The target is an MGMT family protein from the Bacteroidota/Chlorobiota group.

Target sequence: MENTGKQQGKSSPKFFREENFFDRVYELVGQIPFGMVSTYGSIAKALGAASSSRMVGYALTCAAGTDIPCHRVVNRFGALTGRLHFGNPNLMRQLLEAEGITFRPDGTVDMEKHLYDFLKAKKLPR

Starting nanobody, numbered sequentially along the chain: EVQLVESGGGLVQPGGSLTLSCAASGFTFSDYDMAWYRQAPGKKRELVAAITTSGLSGYMDSVKGRFTISRDNAKNSVYLQMNSLRAEDTAVYYCARPEGVDTPSISWGQGTLVTVSS

A model of the two together, with the target as the first chain:
């Protein structure tokens, strides 16, 4: 019955910057190196919201036309599912190819070569 | 089968407040993130705020600190509290059940008009 899934909404201290999840997404996406990609799920997990990978997508739609490297975020299979938000459906792939990212024959990113792991990077000393 | 019904729009003076409500049916509400979008005349529909199943919220930059999204899973409802309203907030506001990042498909309500009259 009670999973205590009700958040004592402001139960956590304010140091988490809890008022806007989208800004936290932009910070992580901005850390993805040139020539690498990450996934909606990996970003969500890194932010403590593993069940909410769709929120990452929503944040990125709000970043359209900004300097946030949204093109570096793909789905867990490496598919360019966000490409329609770039206006030109070929632009996302063109941006990635300009960074040296390679693709499998089915059009997905070669994730073995290009996947950036936030959780691994997060464990590094500052 | 998915139904989203917005209410609470109206005419309000700058600096005023409104609360929008959205009643959802036709799906297991507690399993889905929910969102509010808006569309001003001559502009593209844009995401205003979203809330996860666990209650995490995100806001577009121009409304953060003024708008608050909330949900009540017992009532299958999502709300948008809008404070310190400005003329640029004038738009039709839509409740949305976003589907997925892979092939985003959004179920929309019919919309509720908010007019902020300077």
């Amino acid at each position: 019955m009670e999973n205590t899934g009700k958040q004592q909404g402001k139960s956590s201290p304010k140091f988490f910057r809890e008022e806007n999840f989208f800004d936290r997404v932009y910070e992580l996406v901005g850390q993805i190196p040139f020539g690498m990609v990450s996934t909606y799920g990996s970003i969500a997990k890194a932010l403590g919201a593993a069940s909410s990978s769709r929120m990452v997508g929503y944040a990125l739609t709000c970043a359209a036309g900004t300097d946030i490297p949204c093109h570096r975020v793909v789905n867990r299979f490496g598919a360019l599912t966000g490409r329609l938000h770039f206006g030109n459906p070929n632009l996302m792939r063109q941006l990635l190819e300009a960074e040296g990212i390679t693709f499998r024959p089915d059009g997905t990113v070669d994730m073995e070569k290009h996947l950036y792991d936030f959780l691994k990077a997060k464990k590094l000393p500052r | 089968e998915v139904q989203l019904v917005e209410s609470g729009g109206g005419l309000v003076q700058p600096g005023g407040s409104l609360t929008l409500s959205c009643a959802a049916s036709g799906f297991t509400f507690s399993d889905y993130d929910m969102a509010w979008y808006r569309q001003a005349p001559g502009k593209k529909r844009e995401l205003v705020a979203a809330i996860t199943t666990s209650g995490l919220s995100g806001y577009m930059d121009s409304v953060k600190g003024r708008f608050t999204i909330s949900r009540d899973n017992a009532k299958n409802s999502v709300y948008l509290q809008m404070n310190s309203l400005r003329a640029e907030d004038t738009a039709v506001y839509y409740c949305a059940r976003p589907e997925g990042v892979d092939t985003p498909s959004i179920s929309w309500g019919q919309g509720t008009l908010v007019t902020v009259s300077s």

All structures and outcomes here are computed predictions, not experimental measurements.

## Mutant 1: positions 55 and 57

Gly55→Leu/Ser57→Asp is predicted to bind more tightly than the starting nanobody. In CDR2, Ser57 makes a backbone hydrogen bond with target Phe21, whereas Asp57 forms a salt bridge with target Arg17. Neither residue at binder position 55 holds a steady contact, so the charge pair is the likelier cause, though it is not tested alone. This mutant becomes the current lead.

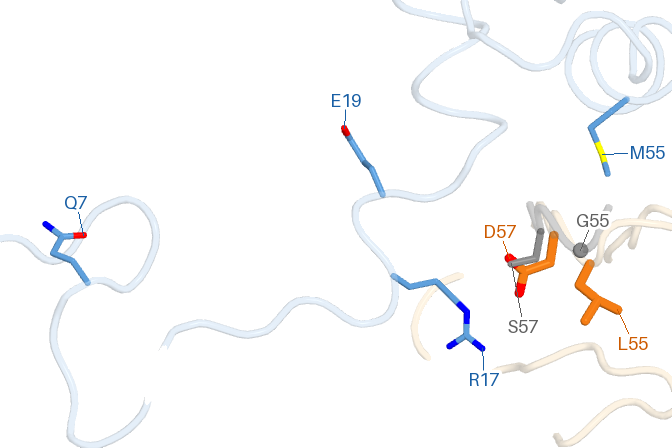
Ser57→Asp/Gly55→Leu, with old side chains in gray, new ones in orange, and target Gln7, Arg17, Glu19 and Met55 in blue. Here and below, any dashes link polar atoms that lie close in one sampled model; the text goes by what most predictions agree on, which may be fewer bonds.

## Mutant 2: positions 33, 58 and 102

With Asp33→Glu/Gly58→Ala/Asp102→Lys, predicted affinity falls sharply. In the current lead, Asp33 of CDR1 packs against and hydrogen-bonds to target Tyr58, while binder Gly58 and Asp102 only graze the target. A longer acid might misplace that bond, but the mutant has no reliable modelled pose to check.

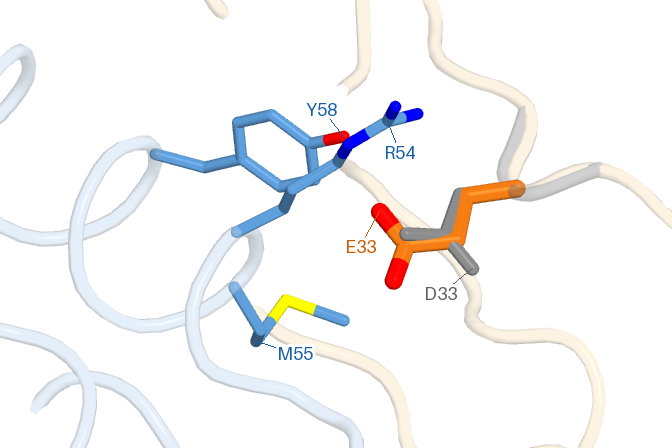
Asp33→Glu laid onto the lead's pose, beside target Arg54, Met55 and Tyr58.

## Mutant 3: positions 52 and 102

The Thr52→Glu/Asp102→Lys mutant is expected to bind far worse, and its placement is uncertain. Binder Thr52 rests on target Met55, a nonpolar neighbor that may suit a carboxylate poorly. The charge reversal near target Leu84 and His85, shared with mutant 2, could equally be responsible.

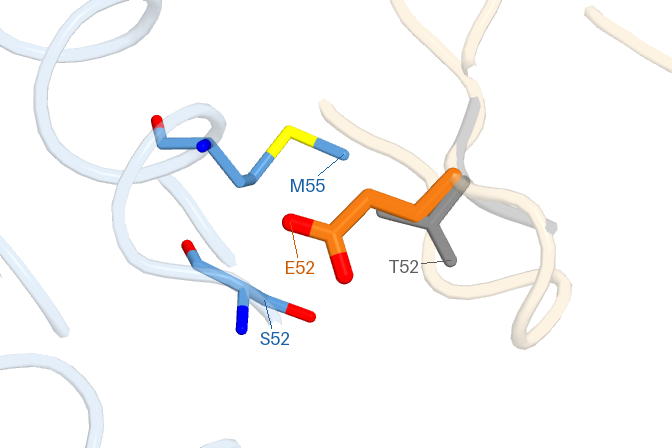
Thr52→Glu laid onto the lead's pose, beside target Ser52 and Met55.

## Mutant 4: positions 52 and 57

Thr52→Ile/Asp57→Thr is modelled as much looser than the current lead, with no dependable pose. Threonine cannot keep Asp57's salt bridge to target Arg17, and isoleucine changes the group resting on target Met55. This pairing cannot separate the two effects.

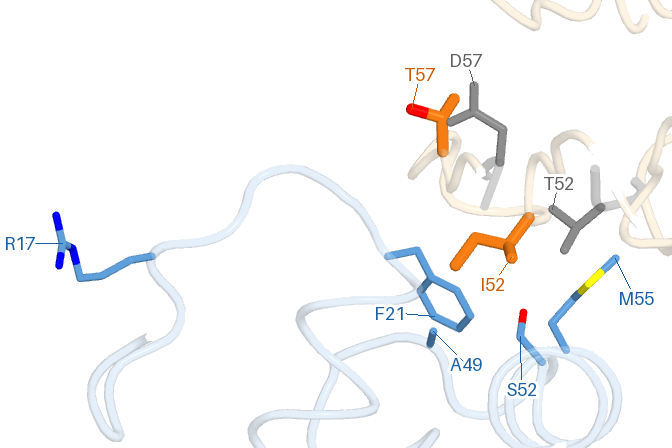
Thr52→Ile/Asp57→Thr with target Arg17, Phe21, Ser52 and Met55.

## Mutant 5: positions 33, 98 and 99

With Asp33→Ile/Pro98→Tyr/Glu99→Gly, computed affinity drops steeply. Binder Asp33 and Pro98 both lie against target Tyr58, while Glu99 just brushes target Arg54. Isoleucine cannot supply Asp33's hydrogen bond, and exchanging a proline while adding a glycine may loosen CDR3. Without a trustworthy pose, both explanations remain inferences.

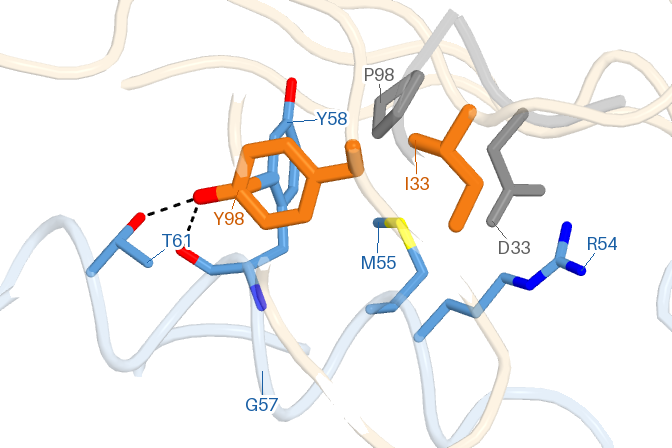
Pro98→Tyr/Asp33→Ile with target Arg54, Met55, Tyr58 and Thr61.

## Mutant 6: positions 52 and 56

For Thr52→Met/Leu56→Thr, predicted binding is far worse, and no clear pose emerges. In the current lead, Thr52 contacts target Met55 and Leu56 contacts target Phe21. A small polar threonine may cover the aromatic ring poorly, or the long methionine may fit badly.

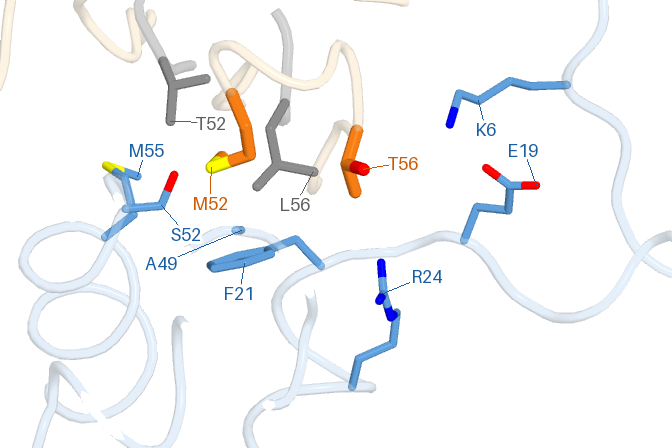
Thr52→Met/Leu56→Thr with target residues including Phe21, Ser52 and Met55.

## Mutant 7: positions 52 and 101

Thr52→Ile/Val101→Pro is predicted to be tighter than the current lead. Ile52 keeps the contact with target Met55 and adds target Ser52 and Tyr58. In CDR3, Pro101 trades valine's packing on target Tyr40 and Gly82 for Arg54, Gly57 and Tyr58, retaining a backbone hydrogen bond to target His85. The pose shifts, binder Asp33 gains packing and a salt bridge with target Arg54, and binder Lys64 settles against target Asp23.

Fuller nonpolar packing around target Tyr58 plausibly helps, though neither substitution earns the credit alone. Since Ile52 fits here, mutant 4 may have suffered from Thr57 or from lacking Pro101. Both substitutions carry forward.

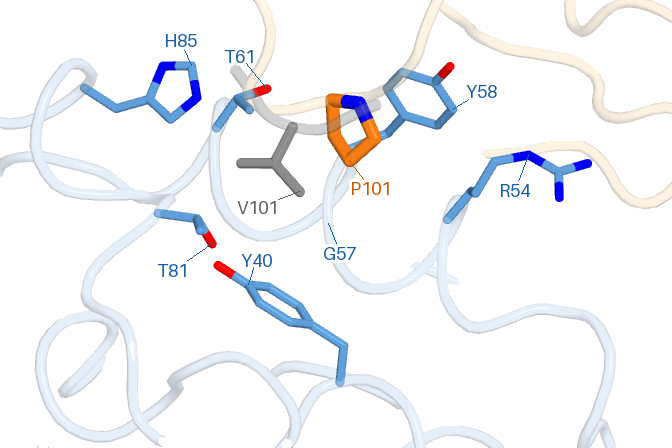
Val101→Pro with target Tyr40, Arg54, Gly57, Tyr58 and His85.

## Mutant 8: positions 31, 55 and 105

With Asp31→Ser/Leu55→Gly/Ser105→Asn, predicted affinity rises. None of these positions touches the target steadily before or after, so the contacts do not explain the gain. This mutant becomes the current lead, with the original glycine back at position 55.

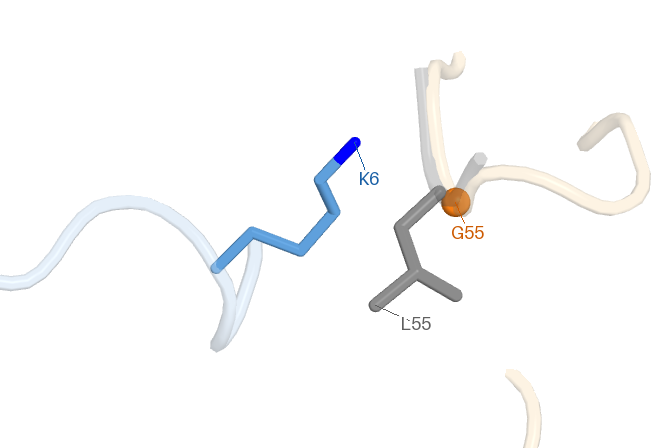
Leu55→Gly with target Lys6.

## Mutant 9: positions 56 and 58

The Leu56→Met/Gly58→Ala mutant is computed to bind far worse. Met56 keeps leucine's contact with target Phe21 but exchanges target Met55 for Ser52. Ala58 presses on target Phe22 and Met55, which glycine only skims, and binder Lys64 loses its packing on target Asp23. The added methyl may crowd a close approach, or methionine may fill leucine's space less well.

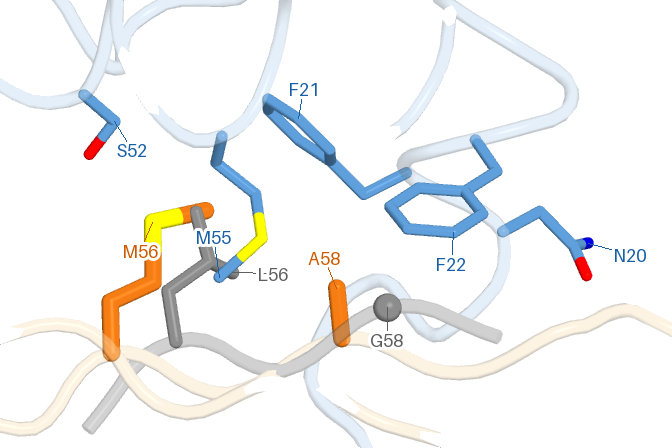
Leu56→Met/Gly58→Ala with target Asn20, Phe21, Phe22, Ser52 and Met55.

## Mutant 10: positions 50, 59 and 102

Ala50→Leu/Tyr59→Asp/Asp102→Asn is expected to be much looser than the current lead and cannot be placed reliably. Binder Ala50 sits against target Met55 and Tyr58, where leucine may be too large, and Tyr59 lies on target Asn20. Binder Asp102 now hydrogen-bonds to target Tyr40, Thr81 and His85, a network that a neutral amide could weaken.

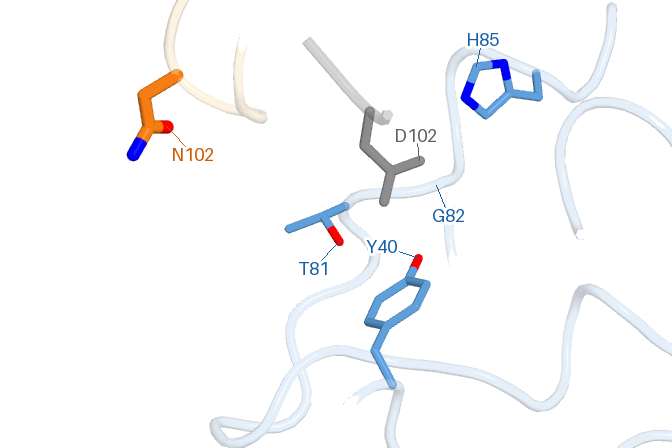
Asp102→Asn laid onto the lead's pose, beside target Tyr40, Thr81, Gly82 and His85.

## Mutant 11: positions 54 and 57

With Ser54→Tyr/Asp57→Ser, modelled affinity falls heavily. Binder position 54 goes from no steady contact to a glancing one with target Ser51. Asp57 by now only grazes target Phe21 and Met55, and serine grazes Phe21 alone. The damage may be indirect, as binder Thr53 loses its hydrogen bond to target Arg54 and binder Leu56 comes off target Met55.

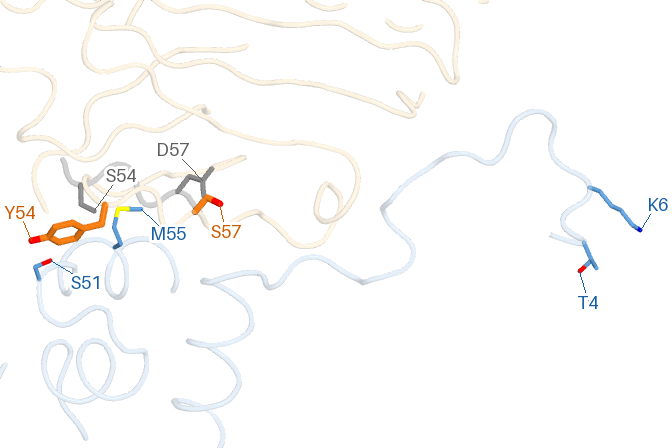
Ser54→Tyr/Asp57→Ser with target Thr4, Lys6, Ser51 and Met55.

## Mutant 12: positions 59 and 100

For Tyr59→Arg/Gly100→Met, predicted binding is worse. Arg59 keeps the backbone hydrogen bond to target Asn20 but lacks tyrosine's packing there. Met100 reaches target Arg54, whereas glycine only brushes target Tyr58. That gain apparently fails to offset the losses, which include binder Leu47 on target Phe22 and binder Ala50 on target Met55.

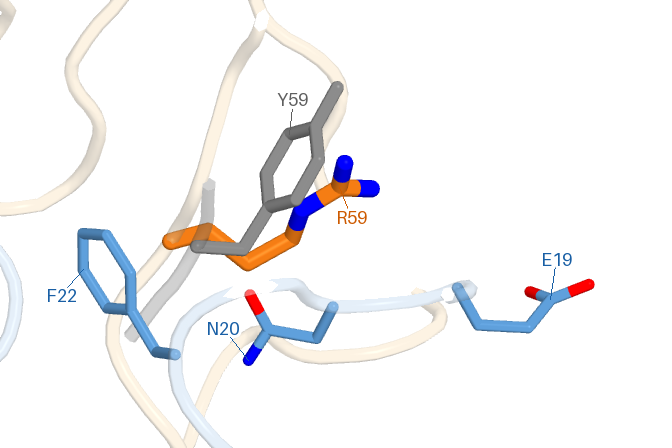
Tyr59→Arg with target Glu19, Asn20 and Phe22.

## Mutant 13: positions 33, 59 and 101

Asp33→Lys/Tyr59→Ala/Pro101→Lys is computed to be far looser than the current lead, with no credible pose. Binder Asp33 and Pro101 both engage target Arg54 and Tyr58, so two lysines would likely replace a salt bridge with repulsion. Alanine also removes the ring that lies on target Asn20.

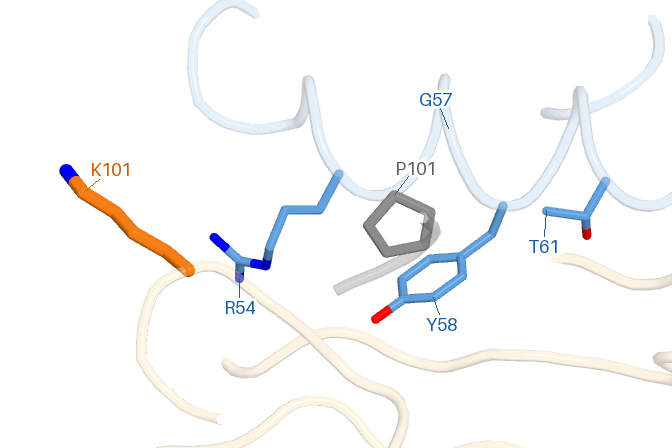
Pro101→Lys laid onto the lead's pose, beside target Arg54, Gly57, Tyr58 and Thr61.

## Mutant 14: positions 57 and 101

With Asp57→Thr/Pro101→Ser, expected affinity drops sharply. Thr57 keeps aspartate's faint contacts, but Ser101 holds none of proline's with target Arg54, Gly57, Tyr58 and His85. The pose shifts, breaking hydrogen bonds from binder Thr53 to target Arg54 and binder Asp102 to target Tyr40, along with Lys64's packing on target Asp23. The contacts point to the loss of the rigid proline, although every mutant that replaces Asp57 also fares badly.

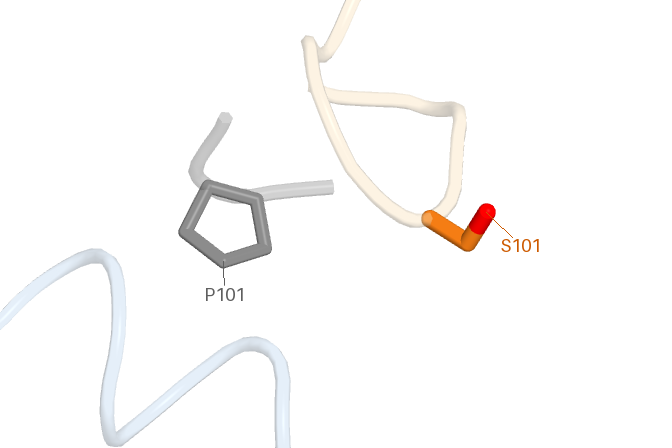
Pro101→Ser, with the old binder laid onto the new pose and no target residue close enough to draw.

## Mutant 15: positions 59 and 100

The Tyr59→Val/Gly100→Met mutant is predicted to bind worse. Val59 retains only the backbone bond to target Asn20, and Met100 again meets target Arg54. Binder Leu47 gains target Thr61 but leaves Phe22, while binder Ala50 and Lys64 lose packing on target Met55 and Asp23, respectively. As in mutant 12, either the missing ring or the added methionine could be at fault.

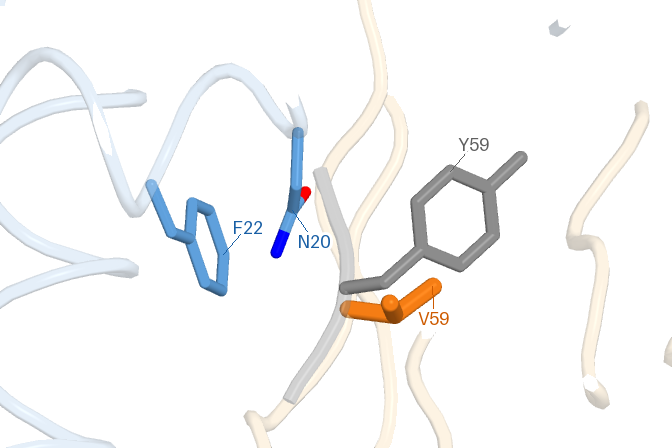
Tyr59→Val with target Asn20 and Phe22.

## The final design and the target's preferences

Mutant 8 is the best design overall and is predicted to bind far better than the start. Its net substitutions are Asp31→Ser/Thr52→Ile/Ser57→Asp/Val101→Pro/Ser105→Asn.

Final sequence: EVQLVESGGGLVQPGGSLTLSCAASGFTFSSYDMAWYRQAPGKKRELVAAIITSGLDGYMDSVKGRFTISRDNAKNSVYLQMNSLRAEDTAVYYCARPEGPDTPNISWGQGTLVTVSS

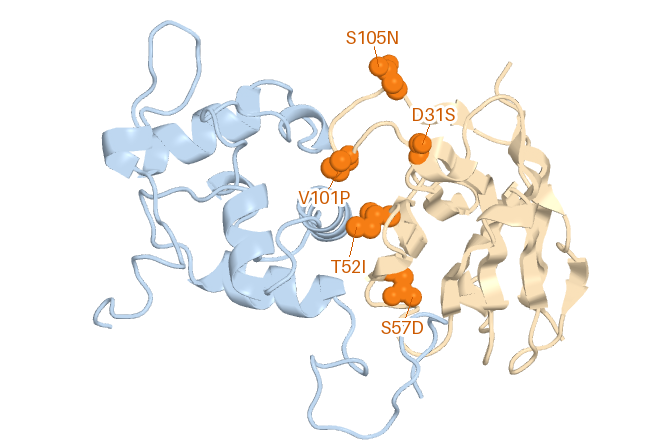
The final complex, with the target in pale blue, the binder in pale orange, and side chains that differ from the start as orange spheres.

The predictions favor a nonpolar binder surface over target Phe21, Phe22, Met55 and Tyr58, supplied by Leu47, Ala50, Ile52, Leu56, Pro98 and Pro101. Around it they favor matched polar partners: binder Asp33 for target Arg54 and Tyr58, binder Thr53 for target Arg54, binder Asp102 for target Tyr40, Thr81 and His85, and framework Lys64 for target Asp23. They also favor keeping the binder's Tyr59 ring against target Asn20, and Asp57 despite its faint final contacts.

Because every mutant combines substitutions, the cautions for individual positions are inferences. On the binder, the predictions disfavor positive charge at 33, 101 or 102, glutamate or methionine at 52, added bulk at 50, 54, 58 or 100, and replacement of Leu56, Pro98 or Pro101.